The starting design is a 68-residue helical minibinder that lies across the strands of a PLAT domain-containing protein from a Flavobacteriales bacterium.

Target: MNNLLTATLILAYLFLATACTKEQPEGDHAADITFRTDSSFTWRNDTVPLSDTLHIGINVSKGSDDIRSFFVDVAYDNGPRLRQDSVHVDSDPFTFVKTVITRDQAGTETWWFSVREYDGDITQRALTLTAQ

Starting binder: QTEEILRILRYFRANPNFSGKESRIIYRKFKKNPEKFKEIMEKEKSPELQQEYQFFQSYYKEDLEEAQ

In silico complex, binder last:
């Protein structure tokens, strides 16, 4: 009598425990980088004036692992990609505003925004501005 | 393998908008055998892949220094 009820409860408990531990989102989720789109921010590939001041607003939210570092790089035309900012991140969400002074000669500038999590994952977003 | 590593670097070069889930594979290979990456990239002639490798390494430079 009590043995059947006990076995049923044990099986139900094991099933519920398994279900609870599997409720997590499918796989690890990477950190997410989004650009602010309100009217004062640059947020997409675009044509821009020479020698203009622009602001790129970045929001970073952690994934399954904590954010460790945030990086900004730039390259002009086919030139080298150069590190502009290297930031140790100790917050979630992390926000950053990059002030960009566009180039003074016609051409392109590509901006990279990268986030590194403690487990080694890198999430990256890039914008290309055409100055003219 | 050499071809797999180069294929992954070409993918990231061509796809500048990528997630951590995609980059995890090459990170694990680099962490397991960074000397293999160095050997491969010393023979690689593509300037674009060399640049991609340099930036990949820069994400982990602090870790390598702290391990000493």
């Amino acid at each position: 009598m009590n043995n059947l009820l006990t076995a049923t409860l044990i099986l139900a408990y094991l099933f519920l425990a398994t279900a609870c531990t599997k409720e997590q989102p499918e796989g690890d989720h990477a950190a997410d980088i989004t650009f602010r789109t309100d009217s004062s921010f640059t947020w997409r590939n675009d044509t821009v004036p020479l020698s203009d001041t622009l602001h790129i607003g970045i929001n970073v939210s952690k994934g399954s692992d904590d954010i460790r570092s945030f990086f900004v790089d730039v390259a002009y035309d086919n030139g080298p990609r150069l590190r502009q900012d290297s930031v140790h991140v100790d917050s979630d969400p992390f926000t950053f505003v990059k002030t960009v002074i566009t180039r003074d000669q016609a051409g392109t500038e590509t901006w990279w925004f990268s986030v590194r999590e403690y487990d080694g994952d890198i999430t990256q977003r890039a914008l290309t501005l055409t100055a003219q | 393998q050499t071809e797999e590593i180069l294929r992954i670097l070409r993918y990231f070069r061509a796809n500048p908008n990528f997630s951590g889930k995609e980059s995890r594979i090459i990170y694990r290979k680099f962490k397991k055998n960074p000397e293999k990456f160095k050997e491969i990239m010393e023979k690689e002639k593509s300037p674009e892949l060399q640049q991609e490798y340099q930036f990949f390494q820069s994400y982990y430079k602090e870790d390598l220094e702290e391990a000493q």

The binder's loop from Pro16 to Gly20 pairs its backbone with the target strand at Ile122 and Gln124. Helix 2 covers target Asp119 to Ile122, while helix 4 rests on target Phe71 and Ile122 and offers acidic side chains to Arg68 and Arg116. All structures here are modelled, and every effect on binding is computed from them rather than measured.

The first mutant is S19Q+Y60D+D63E. Binder Ser19 grazes the target, Tyr60 lies against target Arg116, Gly120 and Ile122, and Asp63 forms salt bridges with Arg68 and Arg116. Predicted binding is greatly reduced, and no reliable pose emerges. A short, charged aspartate probably cannot replace the ring covering Ile122.

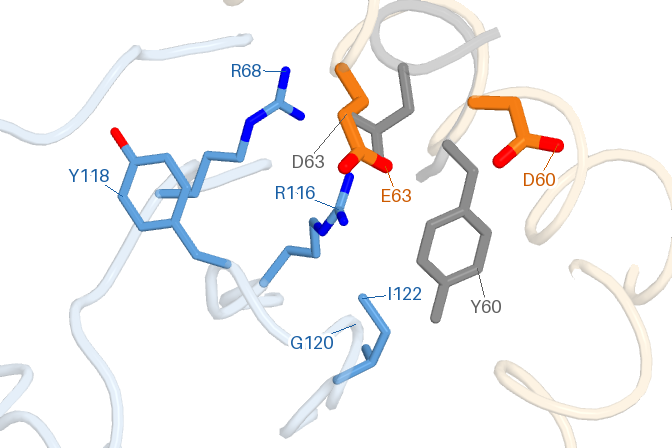
D63E and Y60D near target Arg68, Arg116 and Ile122, with old side chains gray, new ones orange and target residues blue. Only one of the repeated predictions is pictured each time, with dashes for its possible hydrogen bonds; the discussion ignores those that don't recur across predictions.

N17M+R24L+E62M replaces binder Asn17, which touches target Arg125 and Ala126, along with Arg24 and Glu62, which pair with target Asp121 and Arg68 respectively. It ranks worse and has no dependable placement, plausibly because nonpolar side chains leave those charges unpartnered.

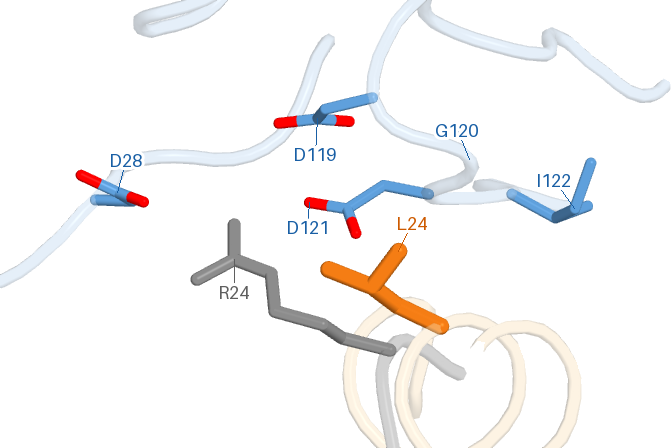
R24L near target Asp119 and Asp121.

P16H+R24K alters the proline against target Ala126 and the arginine paired with target Asp121. Predicted binding is weaker, with the pose uncertain. Since lysine keeps the charge, the loss may reflect proline's rigidity or arginine's reach.

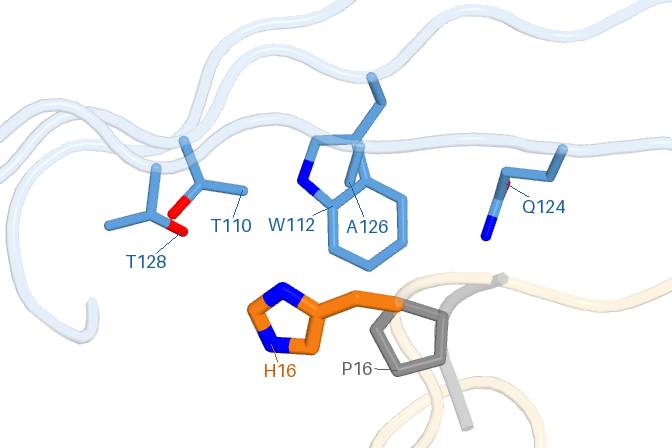
P16H near target Trp112, Gln124 and Ala126.

R24N+Y27K changes the same arginine and binder Tyr27, which rests on target Asp119 and Gly120. Predicted binding is essentially unchanged, so the starting design remains the current lead. In a shifted pose, binder Asn24 still touches Asp121 and Lys27 takes over the salt bridge, suggesting that the charge can come from either position.

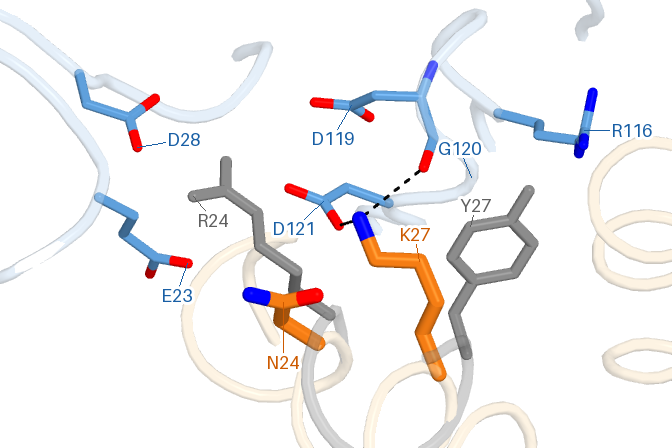
Y27K and R24N near target Asp119, Gly120 and Asp121.

In G20V+K21Y+E62P, the glycine bonds to the backbone of target Ile122, the lysine skims Asp28 and Asp121, and the glutamate pairs with Arg68. The mutant is predicted to bind more weakly and cannot be placed reliably. Valine may crowd the strand pairing, and proline may distort helix 4.

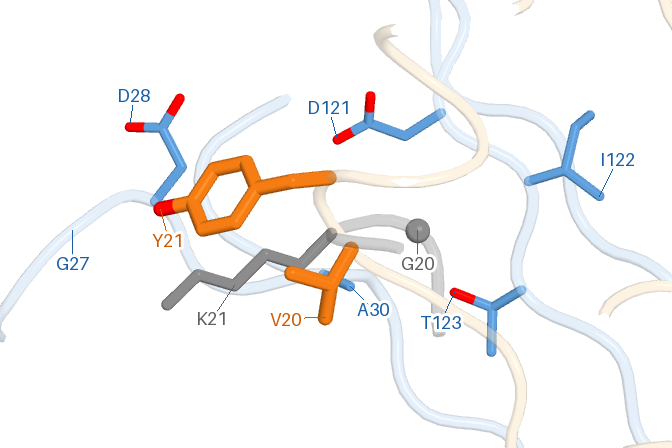
G20V and K21Y near target Asp28, Ile122 and Thr123.

F12M+Y59F replaces binder Phe12, which has no lasting contact, and Tyr59, which sits on target Phe71, Ser114 and Ile122 and hydrogen-bonds to Arg81 and Ser114. Predicted binding is improved, making this the current lead. Binder Phe59 keeps the packing without those bonds, while Met12 reaches target Ile122 and Gln124. The hydroxyl seems dispensable, though either mutation could supply the gain.

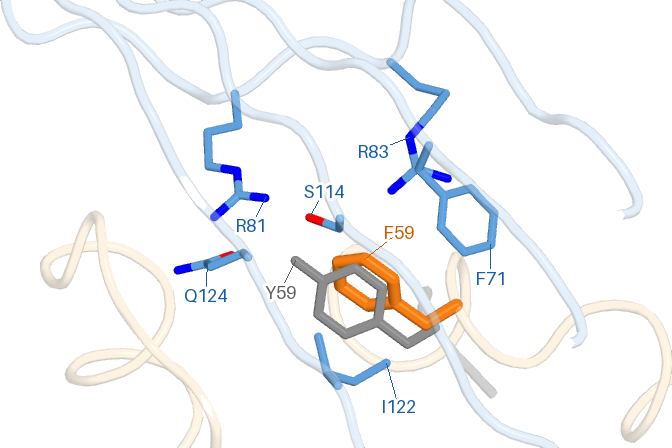
Y59F near target Phe71, Ser114 and Ile122.

G20A+S58Q+D63L changes the strand-pairing glycine, the serine bonded to target Arg83, and the aspartate bridging target Arg68 and Arg116. It ranks far worse, without a trustworthy pose. Even a methyl group may be too much at binder position 20, and leucine cannot form salt bridges.

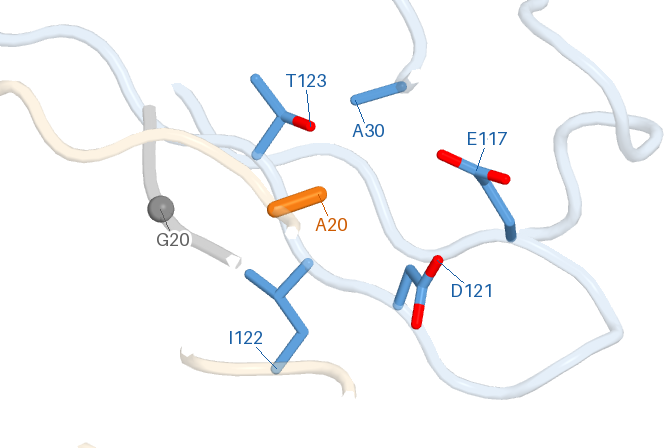
G20A near target Ile122 and Thr123.

K21A+R24V+E62R comes next. In the current lead, binder Lys21 pairs with target Asp28, Arg24 pairs with Asp28, Asp119 and Asp121, and Glu62 brushes Arg68. The combination is predicted to be harmful. The binder sits differently, with its Val24 against target Asp121 and Thr123, probably because helix 2 has lost its salt bridges to the acidic patch.

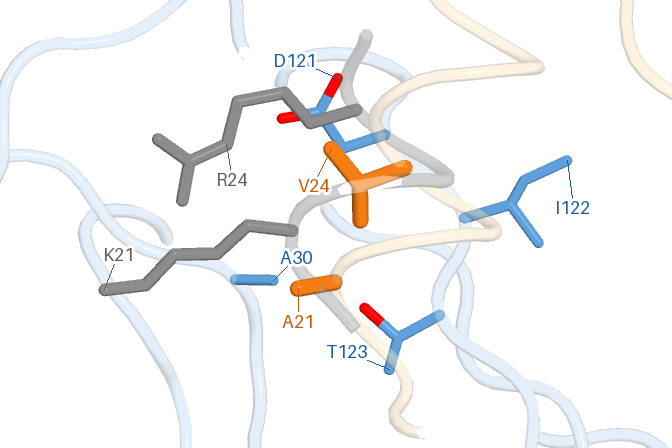
R24V and K21A near target Asp121, Ile122 and Thr123.

P16E+S19G+E66S replaces the proline on target Trp112 and Ala126, the serine on target Thr123, and a glutamate now without steady contact. Predicted binding is reduced. Binder Glu16 bonds to target Asn45, but Phe18 and Gly20 in the binder lose their strand pairing. Removing proline and adding glycine may leave the loop too flexible.

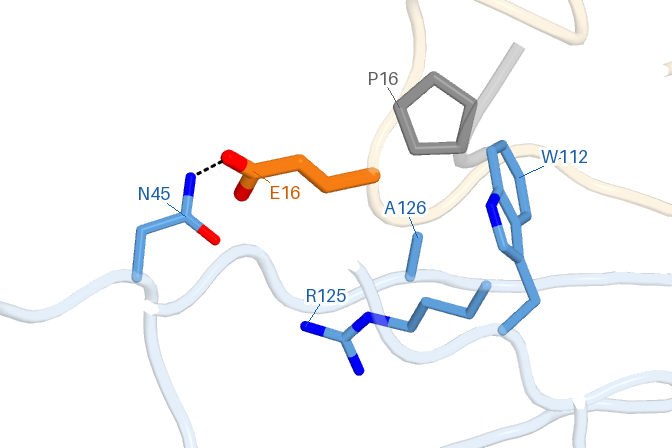
P16E near target Asn45, Trp112 and Ala126.

F18Y+Y27F+F59A changes binder rings: Phe18 on target Ile122 and Gln124, Tyr27 on Asp119 and Gly120, and Phe59 on Phe71, Ser114 and Ile122. This mutant is predicted to bind much more tightly and becomes the current lead. Binder Tyr18 adds a hydrogen bond to Gln124, Phe27 packs as before, and Ala59 touches Phe71 while its backbone bonds to target Arg116. The loop gains further bonds along the strand as binder Met12 disengages. The new hydroxyl and reduced bulk at position 59 may both help seat the loop, but neither is tested alone.

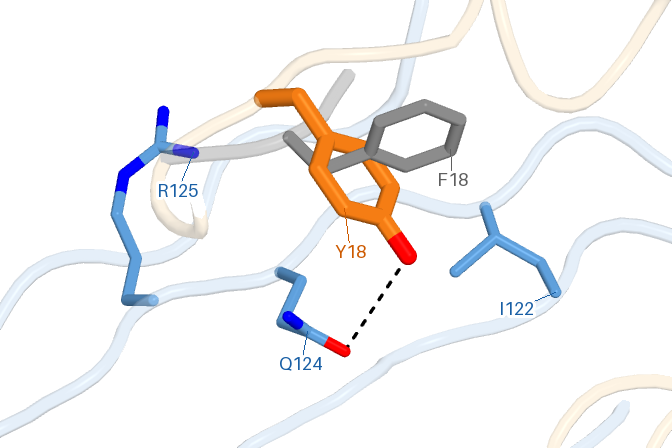
F18Y near target Ile122, Gln124 and Arg125.

In R13Y+E52R+F55L, binder Arg13 and Glu52 only graze the target, whereas Phe55 lies against target Phe71, Arg81, Ser114 and Ile122. Predicted binding is much weaker. Leu55 retains only Arg81, and some loop contacts disappear, suggesting that leucine cannot span the surface the ring covers.

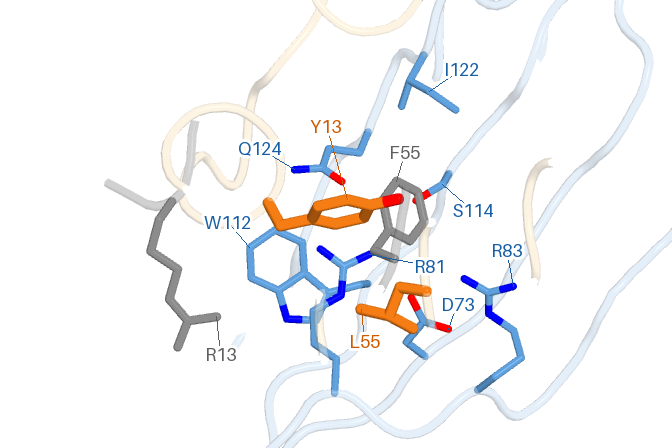
F55L and R13Y near target Arg81, Trp112 and Ile122.

K21E+M41I+Q54D involves binder residues with no persistent target contact in the current lead. It ranks far worse. The replacements make none either, and binder Ser19 loses its bond to target Arg125. The contacts do not explain so large a drop, although Glu21 might be repelled by the acidic patch.

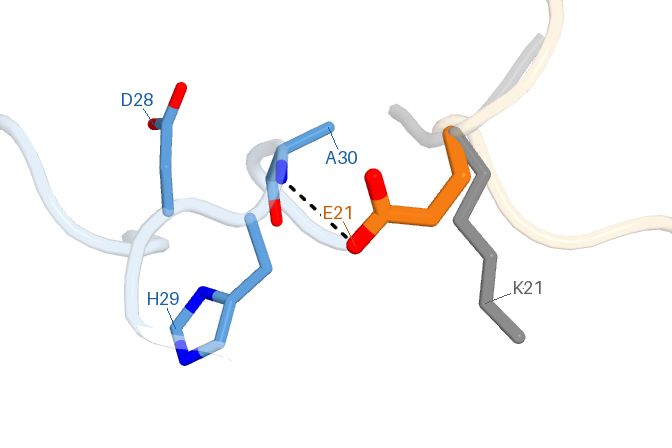
K21E near target Asp28, His29 and Ala30.

K29Y+K43E+L64I changes residues in binder helices 2, 3 and 4 that likewise lack steady contact. It ranks better and is carried forward as the current lead. The new residues stay off the target, and binder Gln51 and Phe56 lose some packing, so the contacts leave this gain unexplained.

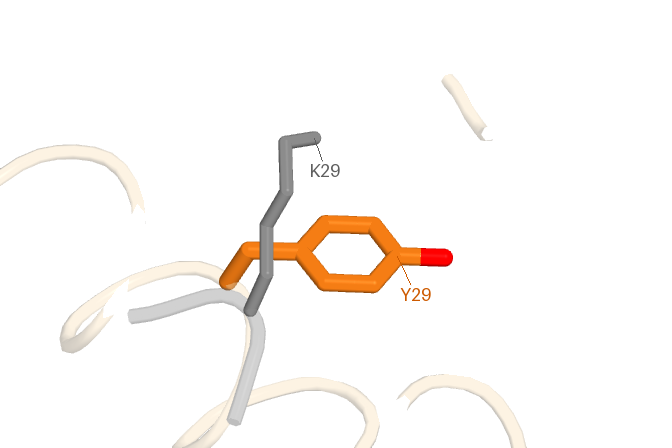
K29Y, with no target residue close enough to draw.

Y18A+S19N+A59G replaces the tyrosine on target Ile122 and Gln124, the serine bonded to Arg125, and the alanine on Phe71. Predicted binding is sharply reduced. The pose shifts, binder Ala18 and Gly20 lack the strand pairing, and Gly59 leaves Phe71. The ring probably holds the loop in register, and glycine may also loosen helix 4.

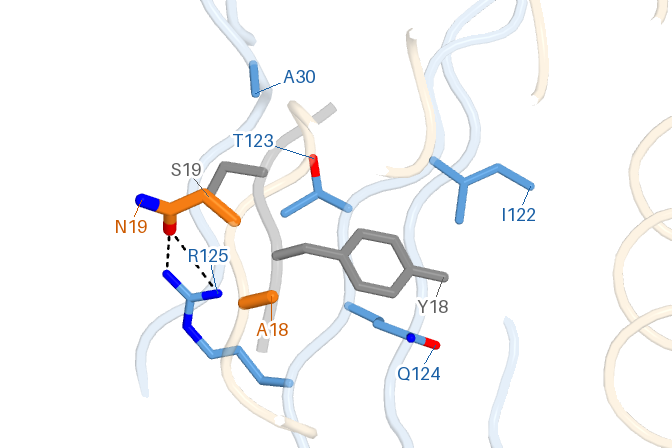
Y18A and S19N near target Ile122, Gln124 and Arg125.

P16S+R24K+Y60V alters the proline on target Ala126, the arginine paired with Asp121, and the tyrosine covering Arg116, Gly120 and Ile122. The set is predicted to be very harmful, and no convincing pose results. Valine lacks tyrosine's reach and its hydroxyl for bonding to Gly120, a likely cost, though the other mutations may contribute.

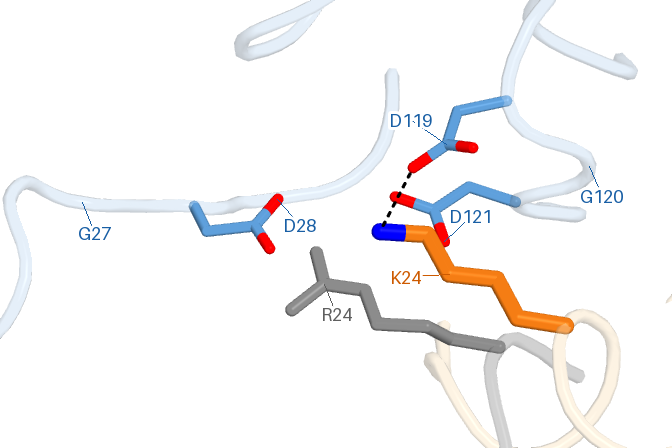
R24K near target Asp28, Asp119 and Asp121.

F55P+A59V+E62R changes the ring on target Arg81, Ser114 and Ile122, the alanine on Phe71, and the glutamate paired with Arg68. The mutant is predicted to bind far more weakly. Binder Val59 adds packing, but Pro55 leaves Ser114 and Ile122, Arg62 sits close to the like charge of Arg68, and the loop sheds hydrogen bonds. Repulsion and a distorted helix are both plausible causes.

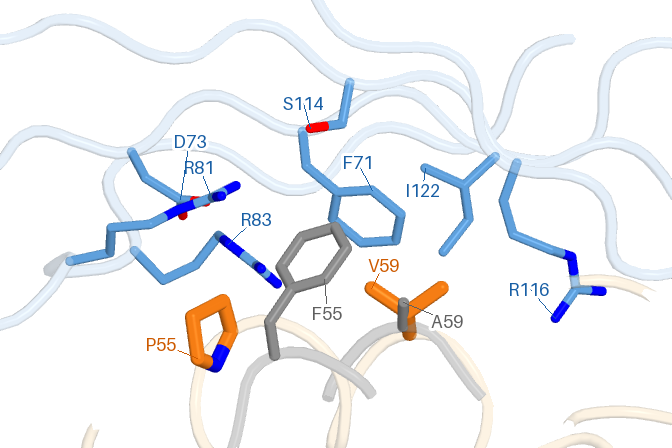
F55P and A59V near target Phe71, Arg81 and Ile122.

The best design overall is F12M+F18Y+Y27F+K29Y+K43E+Y59A+L64I. It ranks far better than the start, and its interface is predicted with confidence.

Final binder: QTEEILRILRYMRANPNYSGKESRIIFRYFKKNPEKFKEIMEEEKSPELQQEYQFFQSAYKEDIEEAQ

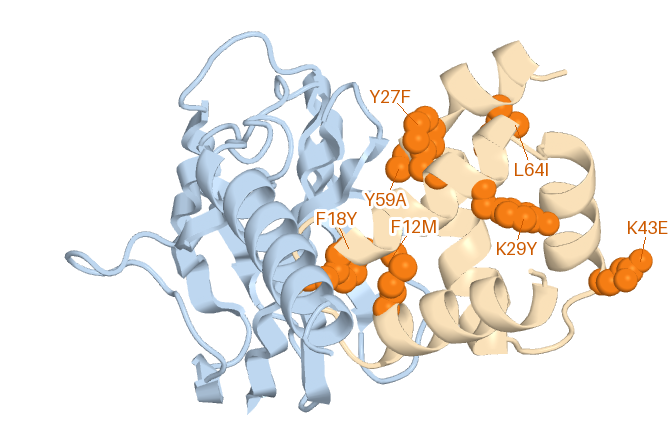
The final complex, with the target pale blue, the binder pale orange and side chains that differ from the start as orange spheres.

The predictions favor a binder loop that follows the target strand from Ile122 to Ala126, with a rigid Pro16, an aromatic residue such as Tyr18, and glycine at position 20. They also favor the binder rings Phe55 and Tyr60 around target Ile122. Binder position 59 needs no ring, with alanine serving well, and position 27 accepts phenylalanine. Charge should complement the target: a positive residue on helix 2, such as Arg24, facing target Asp121, and acids at binder positions 62 and 63 facing target Arg68 and Arg116.

The predictions disfavor loosening the loop, enlarging Gly20, shrinking the rings at 18, 55 or 60, putting proline in helix 4, and removing or reversing those charges without a substitute. Because every mutant combines several mutations, each preference for a single position remains an inference.